Engineer: The target is a DRTGG domain-containing protein from Rhodococcus: MTISAEVNCVETASRTRRVLFVGRPGAGTELTRWVALRQWASDRGIESITECEGDVVCAIATEDVLDGLCSPSDAMAMQLARARGVPCVGVRDAHVLQDAI

The starting binder is an antibody Fv, numbered sequentially along each chain: VH: DVQLQESGPSLVKPSQTLSLTCSVTGDYAQYLAVSWIRKFPGNRLEYMGYVRLSGKTYYNPSLKSRISITRDTSKNQYYLDLNSVTTEDTATYYCANAGLDYWGQGTLVTVSA VL: DIVLTQSPATLSVTPGNSVSLSCRASQSVGNKLHWYQQKSHESPRLLIKAASTRISGIPSRFSGSGSGTDFTLSINSVETEDFGMYFCQQDYTENPTFGGGTKLEIK

Backbone model:
């Protein structure tokens, strides 16, 4: 009845890559980089998400989130990303994402 | 969800150190920094300080000479030490996450001879 | 320190009527102004974050407005469970401060 095995293989090969963005960027350089990263992803068909679902290649977090000054929902997003083995980097270090993607 | 609970003595003598523990539990508790807040008789709230996950601290300038906030990462416990207390330190003490979304129940500490 | 002045100190209201609570900051805090409710024998409960963002689970009769130095918490059609203390709090600076509170009581 279902034909999902062959469709899944093709869909996996063509699935949209996703980047998880966590937190609210501070003013200045962090905000500028945050906005540029979201635009860069959009230009390449990479989906920007706020919940860790699907094919997540990286999580980008603000410095406050990395240091625990965050909402409970941000903390939950970080827990899920780390439990799934998703690399988590700060906005400042996100050039690694641009180099790899 | 995250739950916070304060514990420690309810009575402290003047000139001693007030020491409290905040125990944090929940699915993502290890990703949330903790703050301490106190409420004086008469309903005045005072933010005391926090400790970040990195161990960096912030202390209210009015308390900076007397306060220490620390954490034990393996236990998800946070500690408040307030030195050289006086009767004016009598208050209900709360711990909360740094964003002040979740608060403990509070513990009344009386400073009395 | 940024001083937050709440007014009135006490507000008596009949259930079903609407009220507004004021918080005035001694200098601009942008939208970094938050509202808490504290009922007798309970811990503070966050109602409104960033001046106007209602927290999940908070009834829609609560709303916040304002920016800079003047902020308002509005409660449409006050219910009996709404009585208690209300505090504003700023975290614009590294030294967060609270207002003195408004007591909402039954008329």
């Amino acid at each position: 009845m279902t034909i999902s095995a062959e469709v899944n293989c093709v869909e996996t090969a063509s699935r949209t890559r996703r980047v998880l963005f966590v937190g609210r960027p501070g003013a200045g350089t962090e905000l500028t980089r945050w906005v540029a990263l979201r635009q860069w992803a959009s230009d390449r068909g990479i989906e920007s998400i706020t919940e860790c679902e699907g094919d997540v290649v990286c999580a980008i977090a603000t410095e406050d989130v990395l240091d625990g000054l965050c909402s409970p929902s941000d903390a939950m997003a970080m827990q899920l990303a780390r439990a799934r083995g998703v690399p988590c980097v700060g906005v400042r270090d996100a050039h690694v994402l641009q180099d790899a993607i | 969800d995250v739950q916070l609970q304060e514990s420690g003595p309810s009575l402290v003598k003047p000139s001693q150190t007030l020491s409290l523990t905040c125990s944090v539990t929940g699915d993502y508790a290890q990703y949330l920094a903790v703050s301490w807040i106190r409420k004086f008789p008469g309903n005045r709230l005072e933010y005391m300080g926090y400790v970040r996950l990195s161990g960096k601290t912030y202390y209210n300038p009015s308390l900076k000479s007397r306060i220490s906030i620390t954490r034990d990462t393996s236990k998800n416990q946070y500690y408040l030490d307030l030195n050289s207390v006086t009767t004016e330190d009598t208050a209900t003490y709360y711990c909360a996450n740094a964003g002040l979304d979740y608060w403990g129940q509070g513990t009344l500490v009386t400073v009395s001879a | 320190d940024i001083v937050l002045t709440q007014s009135p100190a006490t507000l008596s209201v009949t259930p079903g009527n609407s009220v507004s609570l004021s918080c005035r900051a001694s200098q601009s805090v942008g939208n970094k102004l938050h509202w808490y409710q504290q009922k007798s024998h309970e811990s503070p409960r966050l109602l409104i974050k960033a001046a106007s963002t209602r927290i999940s689970g908070i009834p829609s009769r609560f709303s916040g407005s304002g920016s800079g130095t003047d902020f308002t918490l509005s409660i449409n059609s006050v219910e009996t469970e709404d009585f208690g203390m209300y505090f504003c709090q700023q975290d614009y600076t590294e030294n967060p401060t609270f207002g003195g509170g408004t007591k909402l009581e039954i008329k």

Where do they meet?

Analyst: The structures and binding changes alike are computed by a model, not measured. The site runs from target D64 and D67 in one helix, through the G68 to S71 loop, to a helical stretch bearing P72, A75, M76, M78, Q79 and R82. The heavy chain's CDR-H2 faces the aspartates, CDR-H1 spans the loop and the later helix, and CDR-H3 meets target L69 and P72.

Engineer: What does heavy-chain N97R do?

Analyst: It is strongly disfavored by the calculation. The asparagine in CDR-H3 only grazes target C70 and P72, yet with arginine the antibody cannot be placed reliably. A long, charged side chain may not fit there.

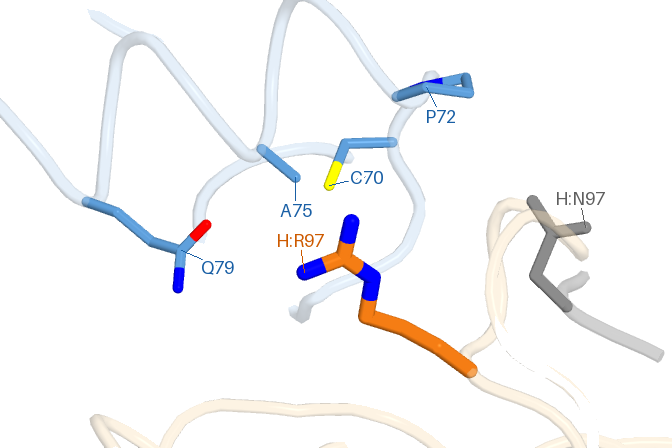
Heavy-chain N97R is shown near target C70, P72, A75 and Q79, with the old side chain gray, the new one orange and target residues blue. Only one of the repeated predictions is pictured each time, with dashes for its possible hydrogen bonds; a bond that most other predictions lack is treated as absent in the text.

Engineer: And heavy-chain L53F?

Analyst: That is a far poorer predicted binder than the start. This CDR-H2 leucine rests against target D67 and G68 while its backbone hydrogen-bonds to D67. Phenylalanine leaves the docking uncertain, perhaps because its ring crowds that close backbone approach.

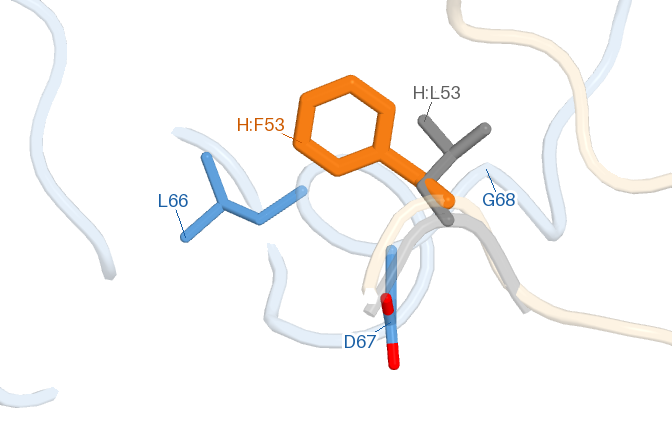
Heavy-chain L53F is overlaid on the earlier pose beside target L66, D67 and G68.

Engineer: What about heavy-chain L53S?

Analyst: The calculation strongly disfavors it too, and finds no dependable arrangement. Serine could in principle make the same backbone bonds, which suggests that leucine's side-chain packing also matters.

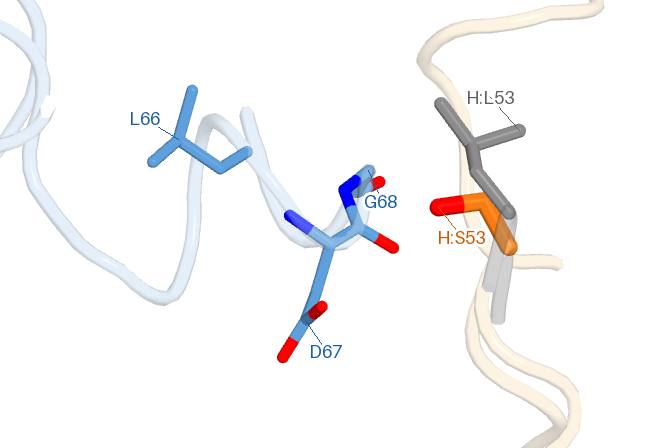
Heavy-chain L53S appears with target L66, D67 and G68.

Engineer: How does heavy-chain R52Y fare?

Analyst: Predicted binding falls far below the start. The CDR-H2 arginine forms salt bridges with target D64 and D67 and lies against D67 and L69. Tyrosine has no positive charge to offer this acidic patch, a likely reason that no convincing complex emerges.

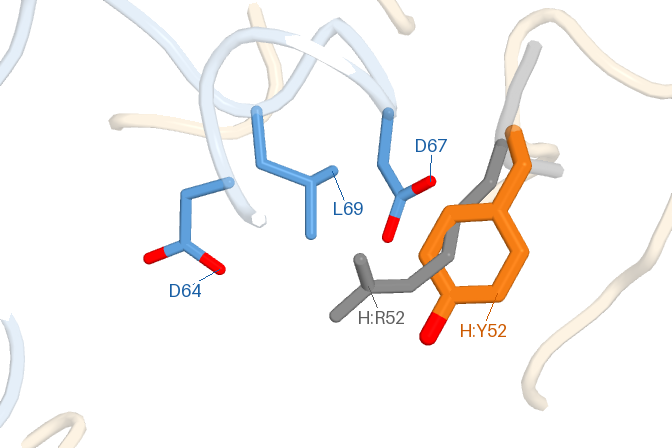
Heavy-chain R52Y is drawn with target D64, D67 and L69.

Engineer: What happens with heavy-chain D27E+R52P+L53D?

Analyst: The combination is heavily disfavored by the calculation, with no trustworthy binding mode. Heavy-chain D27 originally hydrogen-bonds through its backbone to target Q79. Proline removes the arginine's salt bridges, and the new aspartate brings negative charge toward target D67. Either could hurt, but this trial cannot apportion blame among the three substitutions.

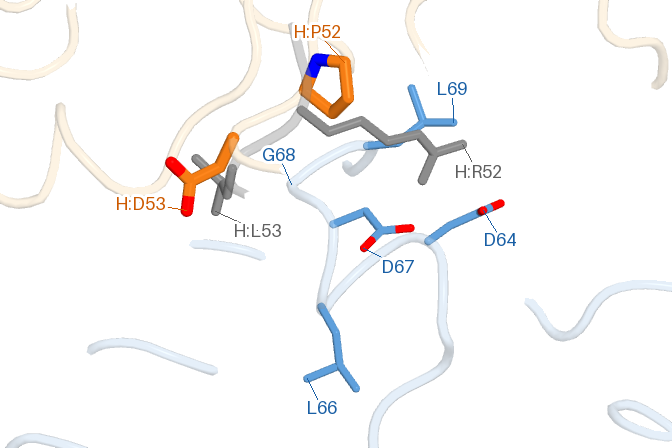
Heavy-chain R52P+L53D is shown with target D64, L66, D67, G68 and L69.

Engineer: And heavy-chain Y31S?

Analyst: It makes a much poorer predicted binder, so the start remains the current lead. The CDR-H1 tyrosine lies across target A75, M78, Q79 and R82. Serine is probably too small to cover that helical face, and the model no longer settles on a placement.

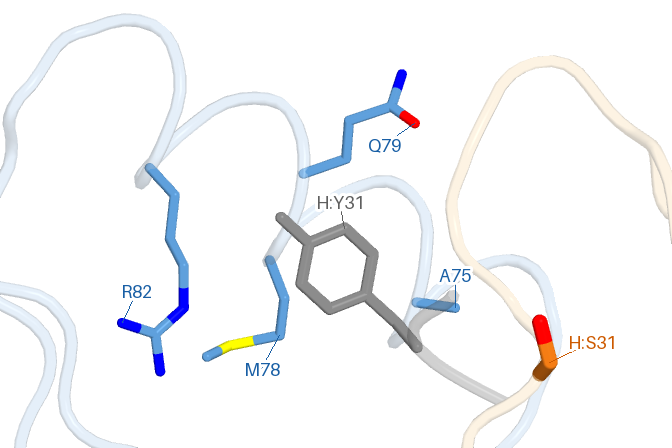
Heavy-chain Y31S is superimposed on the earlier pose by target A75, M78, Q79 and R82.

Engineer: What does light-chain E94L do?

Analyst: It is favored by the calculation and becomes the current lead. Neither glutamate nor leucine at this CDR-L3 position touches the target consistently, and the backbone hydrogen bond from heavy-chain Y28 to target Q79 disappears. The contacts do not explain the gain.

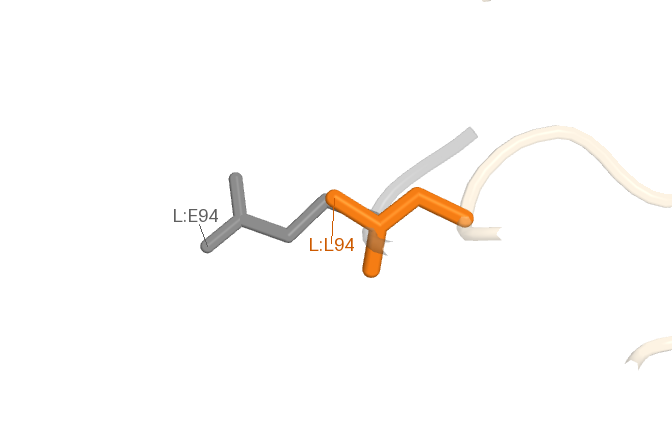
Light-chain E94L is shown with no target residue near enough to draw.

Engineer: On that background, how does heavy-chain R52H fare?

Analyst: Far worse in predicted binding, and its placement is uncertain. Histidine is shorter than arginine and mostly neutral, so it probably cannot bridge target D64 and D67.

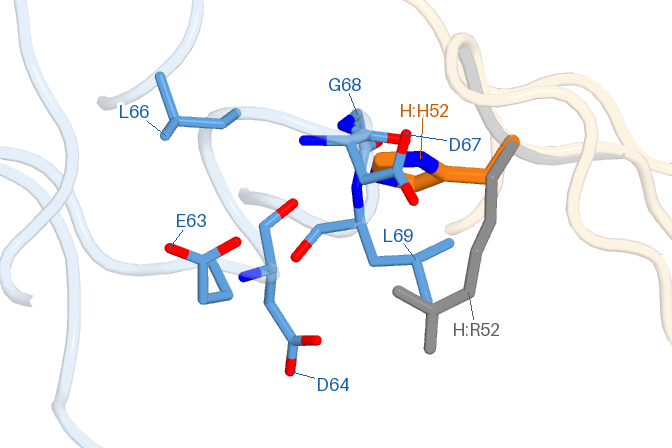
Heavy-chain R52H is overlaid on the earlier pose near target residues including D64, D67 and L69.

Engineer: What about heavy-chain L53Y?

Analyst: The calculation strongly disfavors it against the current lead. Leucine's fit against target D67 and G68 gives way to an unresolved complex. With two aromatics and serine all faring badly, the position seems to need a medium-sized aliphatic side chain.

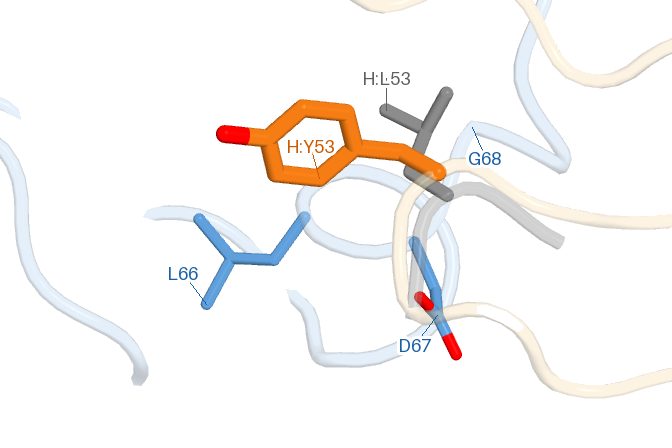
Heavy-chain L53Y is laid over the earlier pose with target L66, D67 and G68.

Engineer: And heavy-chain L32S?

Analyst: This is a far poorer predicted binder. In the current lead, the leucine touches target A75, while the serine variant has no reliable docking. Losing nonpolar bulk may cost both that contact and support for CDR-H1.

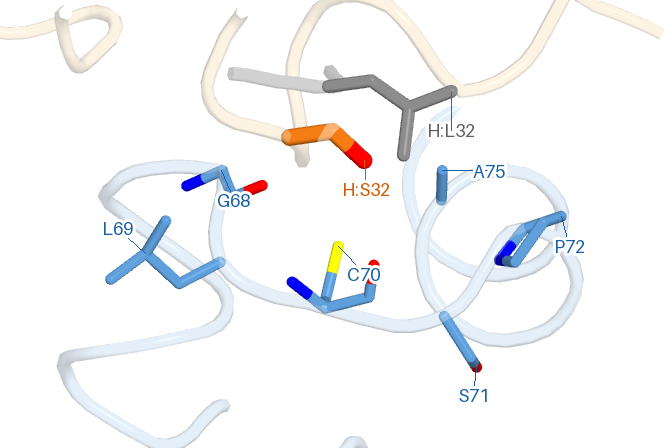
Heavy-chain L32S is overlaid on the earlier pose beside target G68 through P72 and A75.

Engineer: What happens with heavy-chain Y28I?

Analyst: It gives a better predicted binder and joins light-chain E94L in the current lead. The CDR-H1 tyrosine contacts target P72, A75, M76 and Q79. Isoleucine keeps the nonpolar partners and gives up Q79, while heavy-chain Y31 loses its contact with target R82. A compact hydrophobic side chain may simply suit the proline, alanine and methionine patch better.

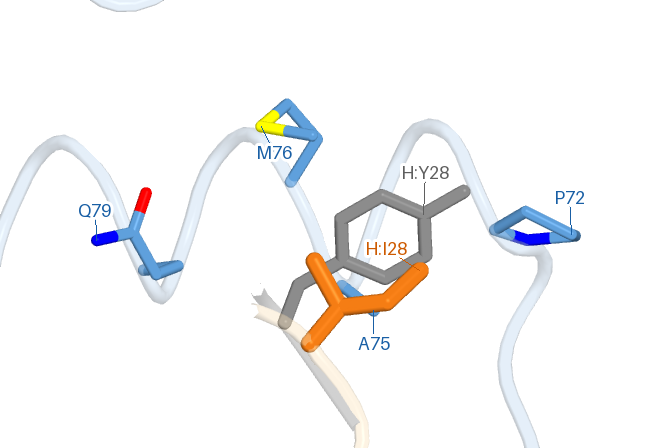
Heavy-chain Y28I appears with target P72, A75, M76 and Q79.

Engineer: How about heavy-chain Q30E+G99M together with light-chain N95P?

Analyst: The set is favored by the calculation, and all three carry forward. None of the old residues has a persistent target contact. Now heavy-chain E30 in CDR-H1 forms a salt bridge with target R82, and heavy-chain M99 in CDR-H3 nestles against target L69 and C70. Light-chain P95 in CDR-L3 still makes no lasting contact. The charge pairing and added hydrophobic packing are both plausible contributors, but no trial isolates any of these substitutions.

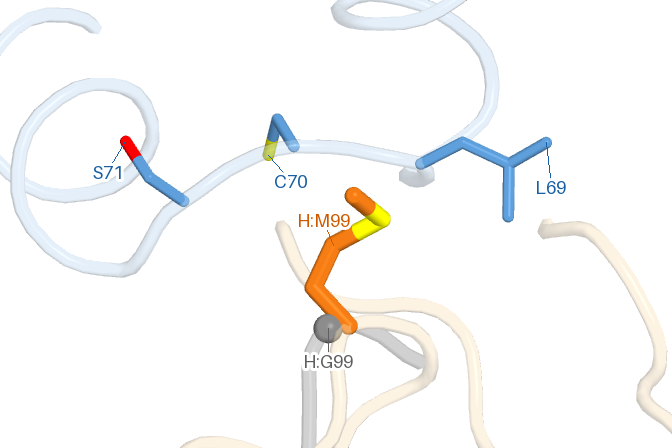
Heavy-chain G99M is drawn with target L69, C70 and S71.

Engineer: What does heavy-chain L32E do?

Analyst: Predicted binding drops sharply from the current lead. Leucine sits against target A75, whereas glutamate yields no credible placement. As with serine, a polar group seems ill suited to this spot.

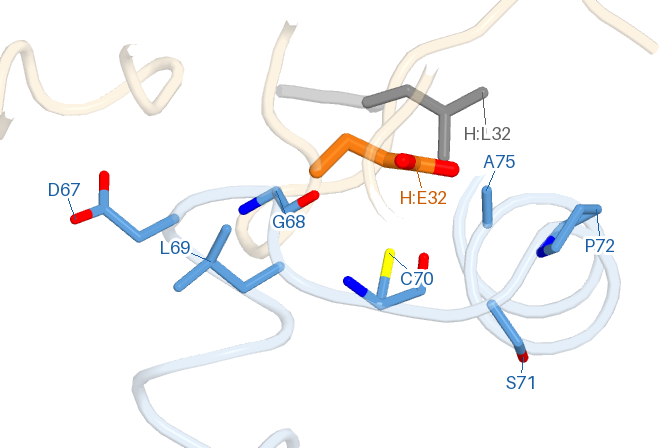
Heavy-chain L32E is superimposed on the earlier pose near target D67 through P72 and A75.

Engineer: And heavy-chain R52M?

Analyst: It is strongly disfavored by the calculation. The antibody docks differently, with methionine against target A75 and the position's salt bridges to D64 and D67 gone. Methionine is long and flexible but uncharged, which supports the inference that arginine's charged tip helps set the orientation.

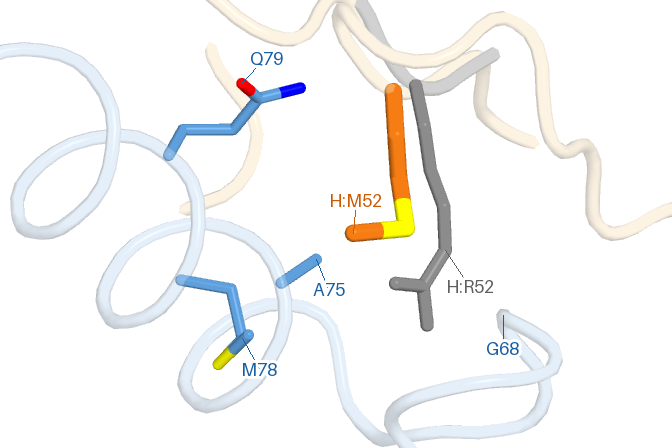
Heavy-chain R52M is shown with the old binder laid onto the new pose, near target G68, A75, M78 and Q79.

Engineer: How does heavy-chain A33Y fare?

Analyst: It is a much poorer predicted binder. The CDR-H1 alanine tucks against target G68, and their backbones share a hydrogen bond. Tyrosine probably needs more room than that allows, and the model cannot position the variant with confidence.

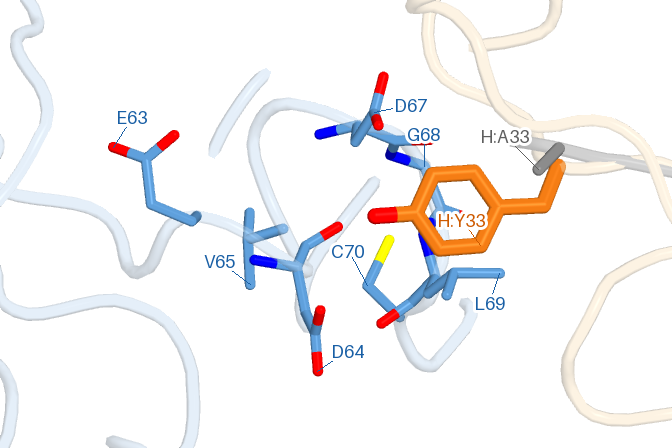
Heavy-chain A33Y is overlaid on the earlier pose among target residues including D67, G68 and L69.

Engineer: Which design comes out best overall?

Analyst: The one with heavy-chain Y28I+Q30E+G99M and light-chain E94L+N95P. It is a far better predicted binder than the start, with a confidently modelled interface. Its sequence is: VH: DVQLQESGPSLVKPSQTLSLTCSVTGDIAEYLAVSWIRKFPGNRLEYMGYVRLSGKTYYNPSLKSRISITRDTSKNQYYLDLNSVTTEDTATYYCANAMLDYWGQGTLVTVSA VL: DIVLTQSPATLSVTPGNSVSLSCRASQSVGNKLHWYQQKSHESPRLLIKAASTRISGIPSRFSGSGSGTDFTLSINSVETEDFGMYFCQQDYTLPPTFGGGTKLEIK

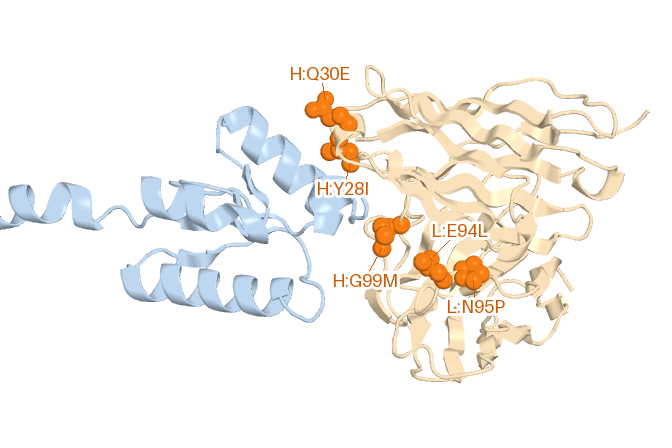
The whole final complex shows the target in pale blue and the binder in pale orange, with side chains that differ from the start as orange spheres.

Engineer: So what does this target want from a binder?

Analyst: At the acidic end, the predictions favor arginine at heavy-chain 52 to pair with target D64 and D67, with heavy-chain L53 and S54 hydrogen-bonding to D67. Along the loop, they favor a small heavy-chain A33 against target G68, while heavy-chain Y50 and M99 cover target L69.

On the later helix, they favor hydrophobic heavy-chain I28 and L32 and the broad ring of Y31, all around target A75. Heavy-chain D101 and Y102 meet target P72, and heavy-chain E30 pairs with target R82. Heavy-chain E30 and M99 are supported only as part of a group, and Y50, S54, D101 and Y102 only by their modelled contacts.

Within the heavy chain, the predictions argue against removing the charge at 52, putting an aromatic or serine at 53, shrinking 31, making 32 polar, enlarging 33 or placing arginine at 97. They favor keeping that core intact and adjusting the residues around it.